# Review of antibody Fv mutants against a multiubiquitin domain-containing protein

The target is a multiubiquitin domain-containing protein from Actinomycetes, possibly a single domain of it.

Target sequence: MTATRTEPLAGSERQKEKDFVIVVNGVQHDLESAILHYEELVAIAFPVPPAPDTRYTVTYRKAKDPNHEGSLAPGQWVEVKKKGTIINVKTTNRS

Starting Fv, numbered sequentially along each chain: VH: QVQLLQGGAGLLKPSETLSLTCAVYGGSLSDYDWSWIRQPPGKGLEWIGEIYPEGVPFYNPSLESRISISVDTSKNQVFLRVRFVTAADTAVYFCSGTREIYSDGSILNIWGQGTMVTVSS VL: DIVMTQSPLSLPVTPGEPASISCRSSQSLEDSNGKSDLVWYLQKPGQAPHLLIYLASRRFSGVPGRFSGSGSGTDFTLKISRVEVEDVGVYYCMQDDSLPDTFGQGTKLEIK

Computed backbone of the complex, before any changes:
Amino acid sequence: MTATRTEPLAGSERQKEKDFVIVVNGVQHDLESAILHYEELVAIAFPVPPAPDTRYTVTYRKAKDPNHEGSLAPGQWVEVKKKGTIINVKTTNRS
Amino acid sequence: QVQLLQGGAGLLKPSETLSLTCAVYGGSLSDYDWSWIRQPPGKGLEWIGEIYPEGVPFYNPSLESRISISVDTSKNQVFLRVRFVTAADTAVYFCSGTREIYSDGSILNIWGQGTMVTVSS
Amino acid sequence: DIVMTQSPLSLPVTPGEPASISCRSSQSLEDSNGKSDLVWYLQKPGQAPHLLIYLASRRFSGVPGRFSGSGSGTDFTLKISRVEVEDVGVYYCMQDDSLPDTFGQGTKLEIK
């Protein structure tokens, strides 16, 4: 008897108020998406770019995918946990 | 290796502030994520919150308005404070440290011995 | 909050026999790689909990090979292939995927 799906809706999925809670450069951010691209993380850390040609180093730990820790290059993305994924974004200068 | 030694007050009256310590020996606070967990007598485990060395603490929403978790790196200690205690806060309180070894996904996990806290009625 | 439901809550066993403990989560714990942030602890009488299994199926260092974890998504199982007297205590599953971390109610394993 199916029953019941009693509700897949009664289950747990109905509470989406705090979907993803991560830390970027030591500051907590509440997000709706598990998938965060390099460019999004840079924008979170540096909403106003220091210079037009600034390069960034993006690292993460406590993530879900592709690994628990690593770095992102432009165009890459990371899947974060619902809580506790840590992102660090630093500026990198060429010399 | 790394050992945790808990301290703090064991007997409180209602409305007082519970203050507990977790002293870390043989390791650095910055190497672990630190959690507090409690267990009322004869009952199950409840996560109170945690703190990452480089970030803000995360608290159980059911307790968030009354708790704080902090670290003191000069003393190599982790702290828990619970304000406005009631009899419902009577429990054994544990601190725990977890370190994830990201190169292979393994972990280290250590627990303090527990501190019994009784809040009189 | 993710609700973690264990069954059975009481598990009398005869030494040498297998034992199995179920844990269900109210939401999937699975990531895109099929890994689940599900942890099993054993709390022996009078002690703090100690870690048995993490990531649903990885045995913590020093845990005997008779312990194994399996499952993904919402349904998880801890198995003891041959129960020994020293295995008595309360077994807890815990999820570390979403705020707050939550435990199952516990399964008390006893020798009958």

All structures and binding effects described here come from computational prediction, and none is a laboratory measurement.

1. VH Tyr52Asn ranks worse than the starting design, which serves as the reference. The swap trades an aromatic ring in CDR-H2 for a small amide. Neither Fv is placed reliably on the target, so no particular contact can be blamed.

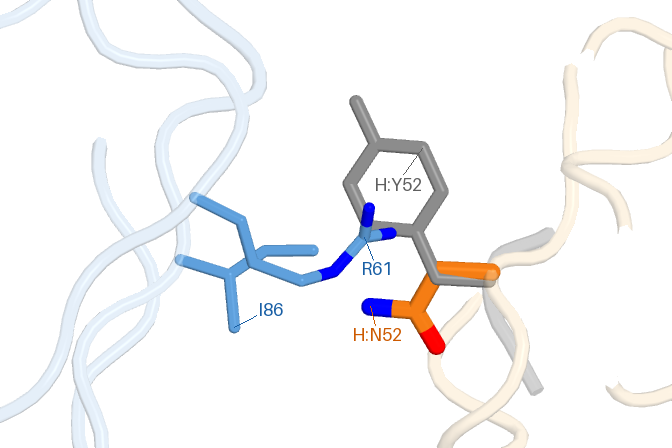
VH Tyr52Asn near target Arg61 and Ile86, with the old binder laid onto the new pose; close-ups show the old side chain in gray, the new in orange and target residues in blue. The close-ups each come from a single predicted structure, whose polar contacts are dashed; the description keeps to bonds found in a majority of the models.

2. VL Asp31Ile with VL Asp96Ser gives a predicted loss. The mutant gives up one negative charge in CDR-L1 and another in CDR-L3, but its docking is too uncertain to show whether either matters.

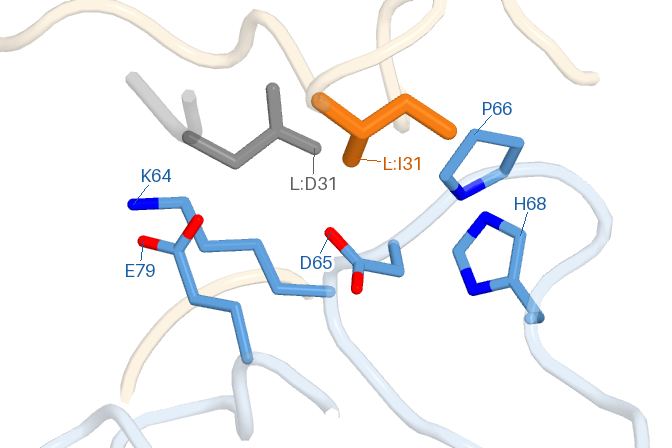
VL Asp31Ile with target Lys64, Asp65, Pro66, His68 and Glu79.

3. Predicted binding is essentially unchanged by VL Asn33Tyr with VL Leu55Gln. CDR-L1 gains a ring and CDR-L2 becomes more polar, yet the Fv still finds no dependable position.

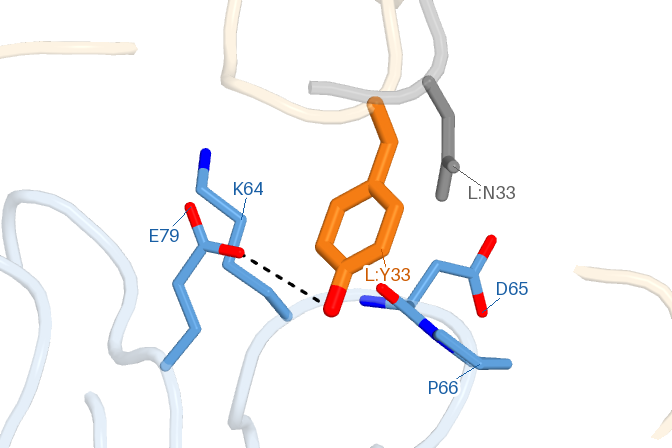
VL Asn33Tyr near target Lys64, Asp65, Pro66 and Glu79, with the old binder laid onto the new pose.

4. VH Asp104Gly ranks about level with the reference. It removes a charge from CDR-H3 and allows more backbone freedom. The glycine makes no consistent contact with the target, which may be why the swap matters so little.

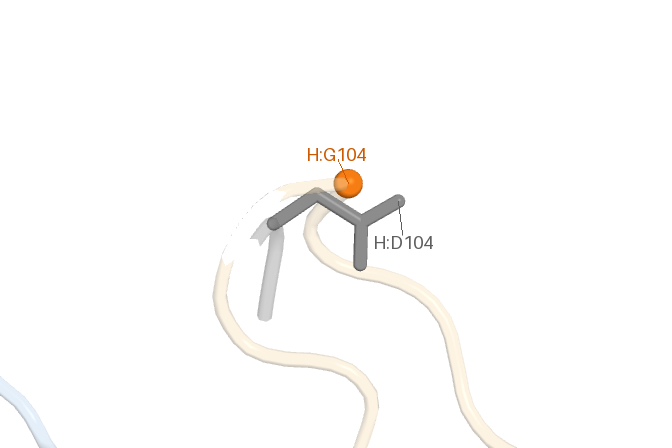
VH Asp104Gly, with no target residue close enough to be drawn.

5. The mutant combining VL Leu55Ser and VL Asp101Tyr is inferior by the score. It shrinks a hydrophobic side chain in CDR-L2 and replaces a CDR-L3 acid with a bulky ring. With the binding mode unresolved, the cause is unknown.

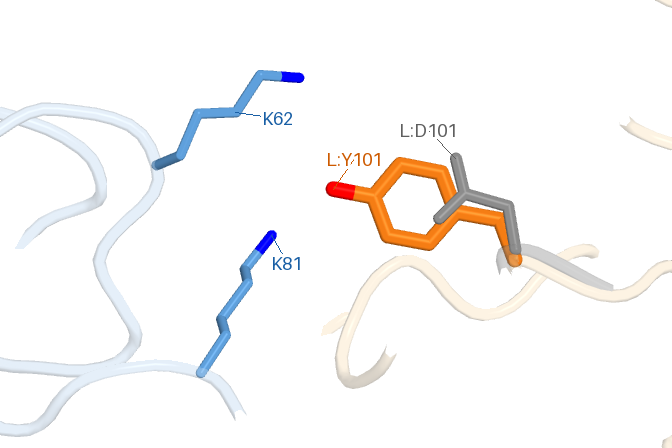
VL Asp101Tyr near target Lys62 and Lys81, with the old binder laid onto the new pose.

6. VH Glu54Asp plus VL Leu99Glu reduces predicted binding. One swap shortens a CDR-H2 acid, and the other puts a charge in place of a CDR-L3 leucine. There are no trustworthy contacts to explain the loss.

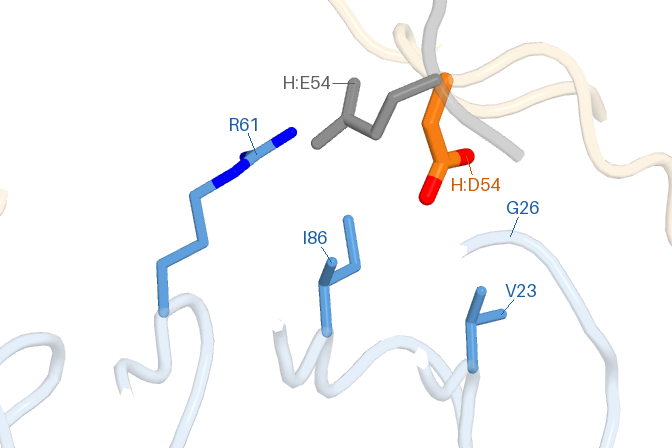
VH Glu54Asp with target Val23, Gly26, Arg61 and Ile86.

7. VL Ser98Tyr leaves the ranking about where it was. The new CDR-L3 ring rests against target Lys82, a reasonable pairing because a lysine's long hydrocarbon stem can lie along an aromatic face. That contact brings no clear advantage.

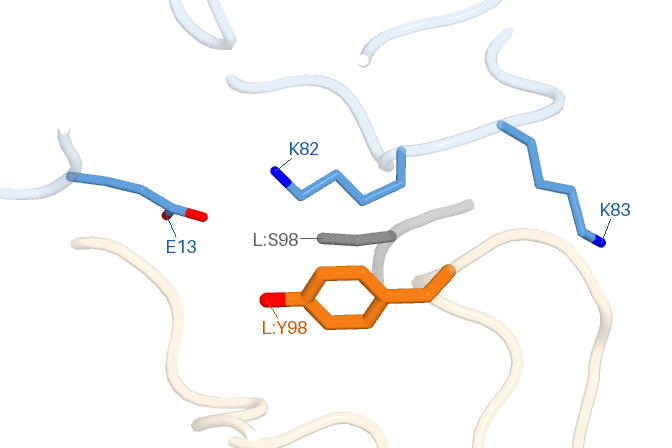
VL Ser98Tyr with target Glu13, Lys82 and Lys83.

8. A predicted loss follows from VH Glu54Trp together with VL Ser32Tyr. Large aromatics in CDR-H2 and CDR-L1 offer more surface to bury, but they produce no well-defined complex, and their effects cannot be separated.

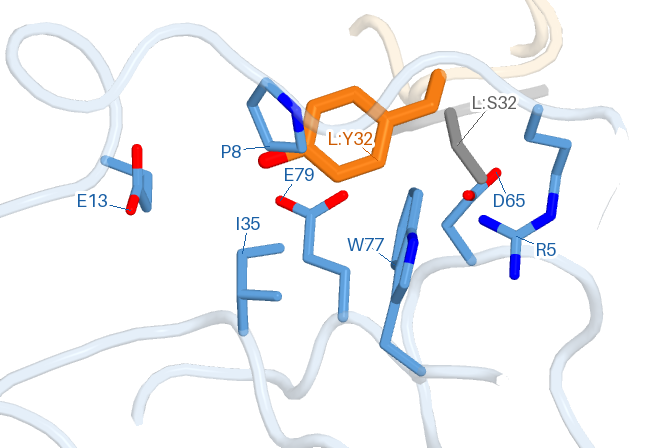
VL Ser32Tyr with target residues including Pro8, Asp65, Trp77 and Glu79.

9. VH Tyr52Gly with VL Leu99Ile makes no appreciable difference to the score, and the placement stays uncertain. Since this mutant also lacks the VH Tyr52 ring, ring removal alone is a doubtful explanation for the loss in mutant 1.

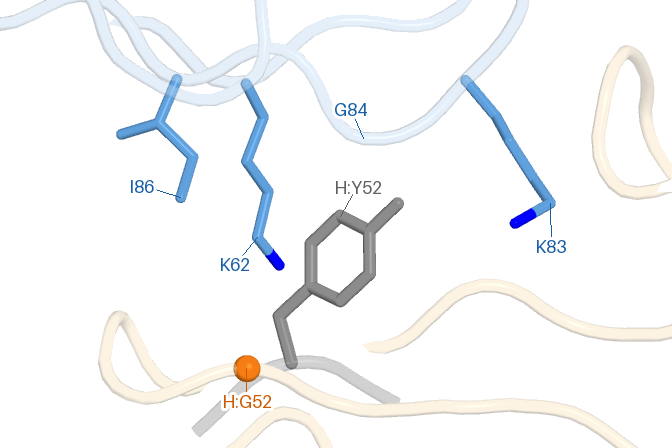
VH Tyr52Gly with target Lys62, Lys83, Gly84 and Ile86.

10. The conservative CDR-L1 pair VL Leu29Ile and VL Asp31Glu is neutral in predicted binding. The glutamate lies against target Lys64, while the isoleucine has no stable partner on the target. None of the swaps so far is carried forward.

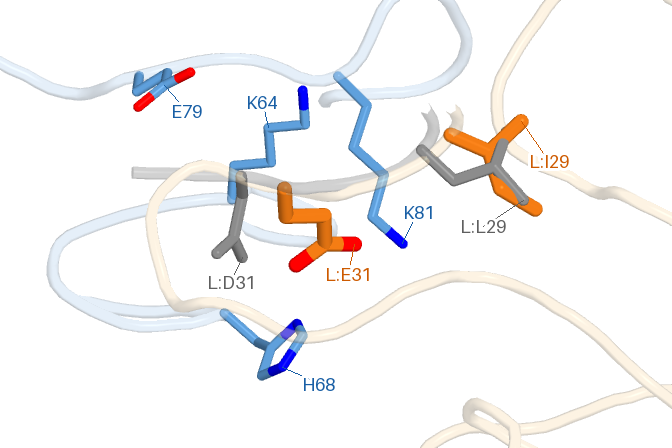
VL Asp31Glu and VL Leu29Ile with target Lys64, His68, Glu79 and Lys81.

11. VH Glu100Ser improves predicted binding, and this mutant becomes the reference. Where the starting Fv has no reliable placement, CDR-H3 now settles with the serine against target His68 and Glu69. A glutamate in that spot would probably be crowded and repelled by target Glu69, whereas a small neutral side chain can sit close. This is an inference, but the gain belongs to this one swap.

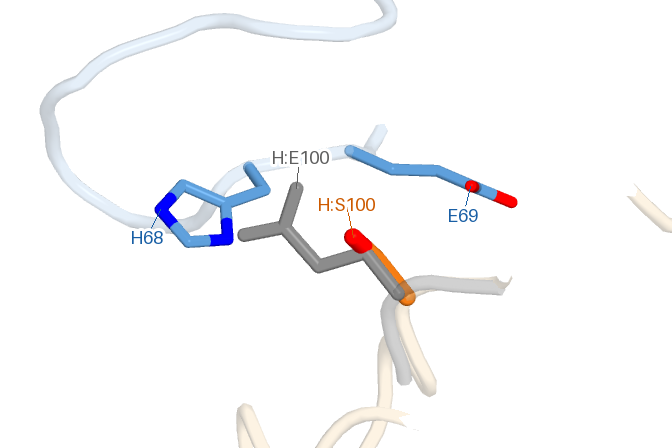
VH Glu100Ser near target His68 and Glu69, with the old binder laid onto the new pose.

12. VL Ser98Gly ranks worse and is dropped. The serine packs against target Lys82, while glycine only grazes target Lys82 and Lys83. VL Ser28 also loses a backbone hydrogen bond to target Lys82.

The heavy chain's contacts shift too. VH Glu50 leaves target Lys62 for a salt bridge with target Lys83, VH Asp33 pairs with target Lys62, and VH Tyr52 moves from target Arg61 to Gly84. The new salt bridges evidently do not compensate. Given that tyrosine is tolerated in mutant 7, VL position 98 seems to need some side chain, either for packing or to restrain the loop.

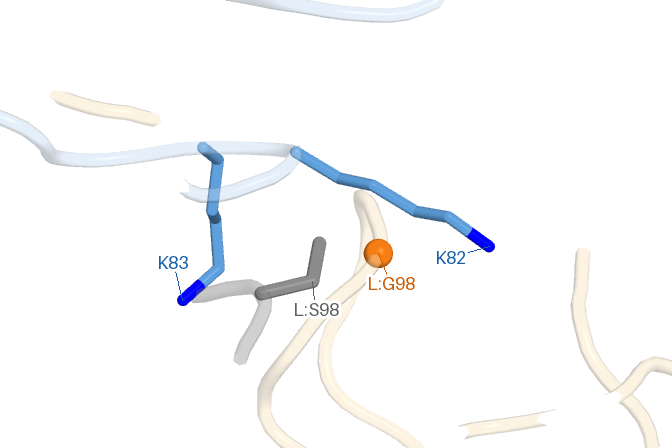
VL Ser98Gly with target Lys82 and Lys83.

13. VL Glu30Ala with VL Leu99His is superior by the score, and both swaps enter the reference. Alanine keeps the backbone hydrogen bond that the glutamate makes to target Lys64, so that contact needs no acid. Histidine likewise retains the leucine's main-chain bond and packing with target Lys83, though it loses touch with target Gly84.

The additions lie elsewhere. Salt bridges form from VH Asp33 to target Lys62 and from VL Lys35 to target Asp65, and VH Phe58 meets target Gly84, while VH Glu50 stops packing on target Lys62. The Fv may simply be better seated, and neither swap can be credited alone.

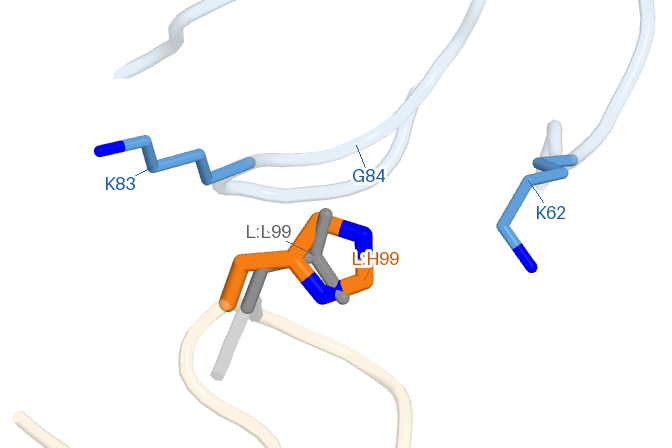
VL Leu99His with target Lys62, Lys83 and Gly84.

14. VH Thr98Lys with VL Asp37Glu brings a predicted gain, and the reference takes on both. Neither threonine nor lysine at VH position 98 holds a contact with the target. In CDR-L1, the aspartate's salt bridge to target Lys81 gives way to broader contact: glutamate, one carbon longer, packs against target Lys64 and Lys81 and hydrogen-bonds to target His68.

In CDR-H3, VH Ser100 gains a hydrogen bond to target His68, and VH Arg99 forms a salt bridge with target Glu69, although it also nears the like-charged target Arg61. VL Leu29 loses a backbone bond to target Lys64. The glutamate's reach is the more visible explanation, but the lysine could help indirectly by shaping CDR-H3.

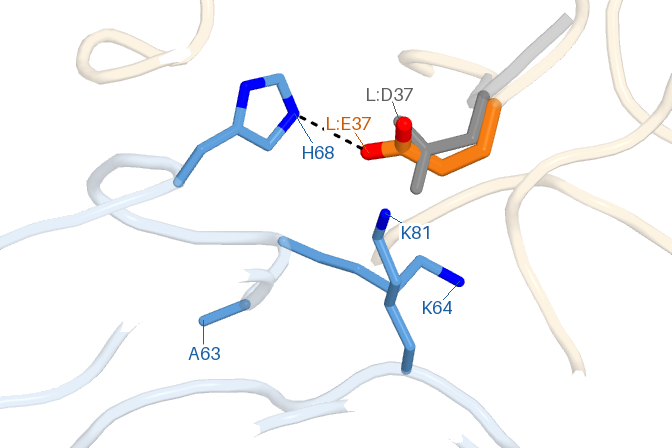
VL Asp37Glu with target Ala63, Lys64, His68 and Lys81.

15. With VL Ser32Thr, predicted binding holds steady and the reference stays. Threonine keeps the hydroxyl and both the side-chain and backbone hydrogen bonds to target Glu79. Packing merely moves from target Pro8 to Glu79, so the extra methyl appears to be tolerated without adding much.

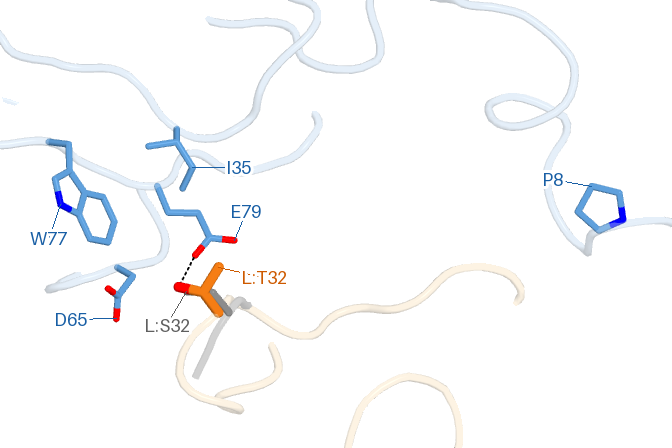
VL Ser32Thr with target Pro8, Ile35, Asp65, Trp77 and Glu79.

16. VL Glu37Asp combined with VL Ser98Gly ranks far worse. The shorter acid scarcely reaches target Lys64, His68 and Lys81, all of which the glutamate engages, and glycine again gives up the packing on target Lys82. VL Asp97 loses a hydrogen bond to that lysine's backbone, and VH Ser103 no longer packs against target Asn67. The loss is larger than for the glycine alone in mutant 12. That suggests length matters at VL position 37, although the two mutants have different references.

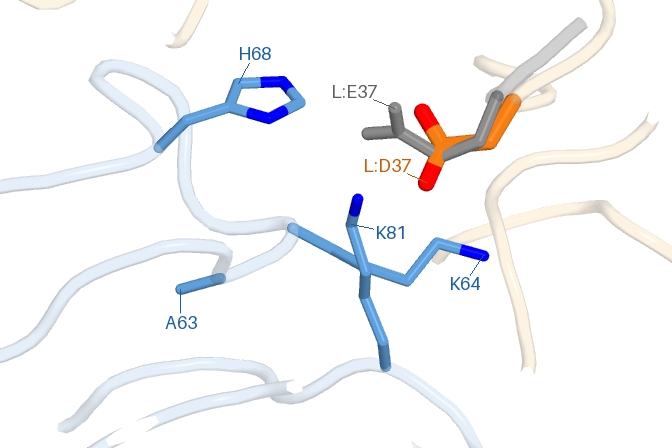
VL Glu37Asp with target Ala63, Lys64, His68 and Lys81.

17. VH Arg99Leu plus VL Asp97Arg causes a large predicted loss, and the complex is no longer modelled with confidence. In the reference, VL Asp97 forms salt bridges with target Lys64 and Lys82 and main-chain bonds with target Lys82 and Lys83. Arginine would put a positive charge among these lysines. Leucine, meanwhile, cannot reproduce the salt bridge from VH Arg99 to target Glu69, even if it relieves repulsion from target Arg61. Either swap could account for much of the damage.

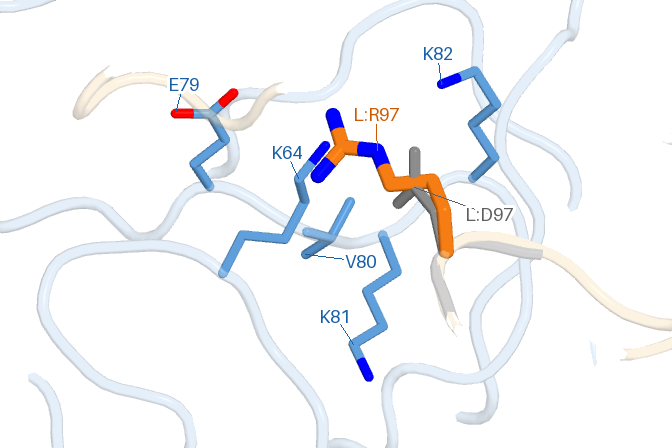
VL Asp97Arg near target Lys64, Glu79, Val80, Lys81 and Lys82, with the mutant laid onto the earlier design's pose.

18. VL Ser32Thr with VL Asn33Ser ties with the reference, near enough, and is not adopted. Threonine preserves the bonds to target Glu79 and packs on both it and target Pro8. Serine takes over the asparagine's hydrogen bond to target Asp65, which VL Asp31 now also touches. Small hydrogen-bond donors seem largely interchangeable at this part of CDR-L1.

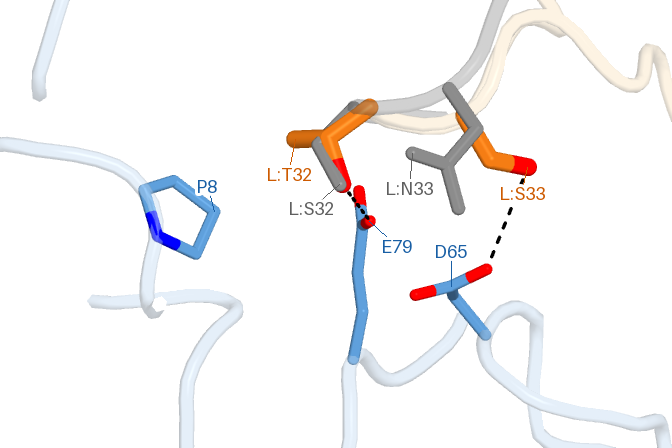
VL Ser32Thr and VL Asn33Ser with target Pro8, Asp65 and Glu79.

The best design overall is mutant 14, carrying VH Thr98Lys and Glu100Ser with VL Glu30Ala, Asp37Glu and Leu99His. It ranks far better than the start, and its interface is predicted with confidence.

Final Fv: VH: QVQLLQGGAGLLKPSETLSLTCAVYGGSLSDYDWSWIRQPPGKGLEWIGEIYPEGVPFYNPSLESRISISVDTSKNQVFLRVRFVTAADTAVYFCSGKRSIYSDGSILNIWGQGTMVTVSS VL: DIVMTQSPLSLPVTPGEPASISCRSSQSLADSNGKSELVWYLQKPGQAPHLLIYLASRRFSGVPGRFSGSGSGTDFTLKISRVEVEDVGVYYCMQDDSHPDTFGQGTKLEIK

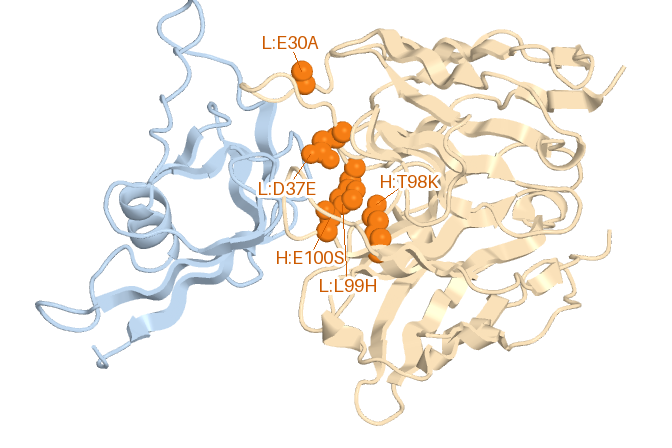
The whole final complex, with the target in pale blue, the binder in pale orange and side chains that differ from the start as orange spheres.

The predictions favor a binder that matches charges locally along two target stretches, Arg61 to Glu69 and Glu79 to Gly84. The target's lysines are met by acids: VL Asp97 for Lys64 and Lys82, VL Asp96 for Lys81, and the longer VL Glu37, which spans Lys64, His68 and Lys81. Beside target His68 and Glu69, the preference is for a small neutral residue such as VH Ser100, with VH Arg99 supplying the opposite charge. Small donors at VL positions 32 and 33 suit target Glu79 and Asp65.

Main-chain hydrogen bonds from VH Ile101 to target His68 and Glu69, and from VL Asp97 and His99 to target Lys83, make loop shape worth preserving. Other support in the final model is not individually tested in that pose. VH Asp33 and Glu50 pair with target Arg61 and Lys62, VH Tyr52 covers target Ile86, and VH Phe58 covers target Val23 and Gly84.

The predictions argue most directly against glutamate at VH position 100 and glycine at VL position 98. On the weaker evidence of paired swaps, they also disfavor shortening VL Glu37, reversing the charge of VL Asp97 and removing the charge of VH Arg99.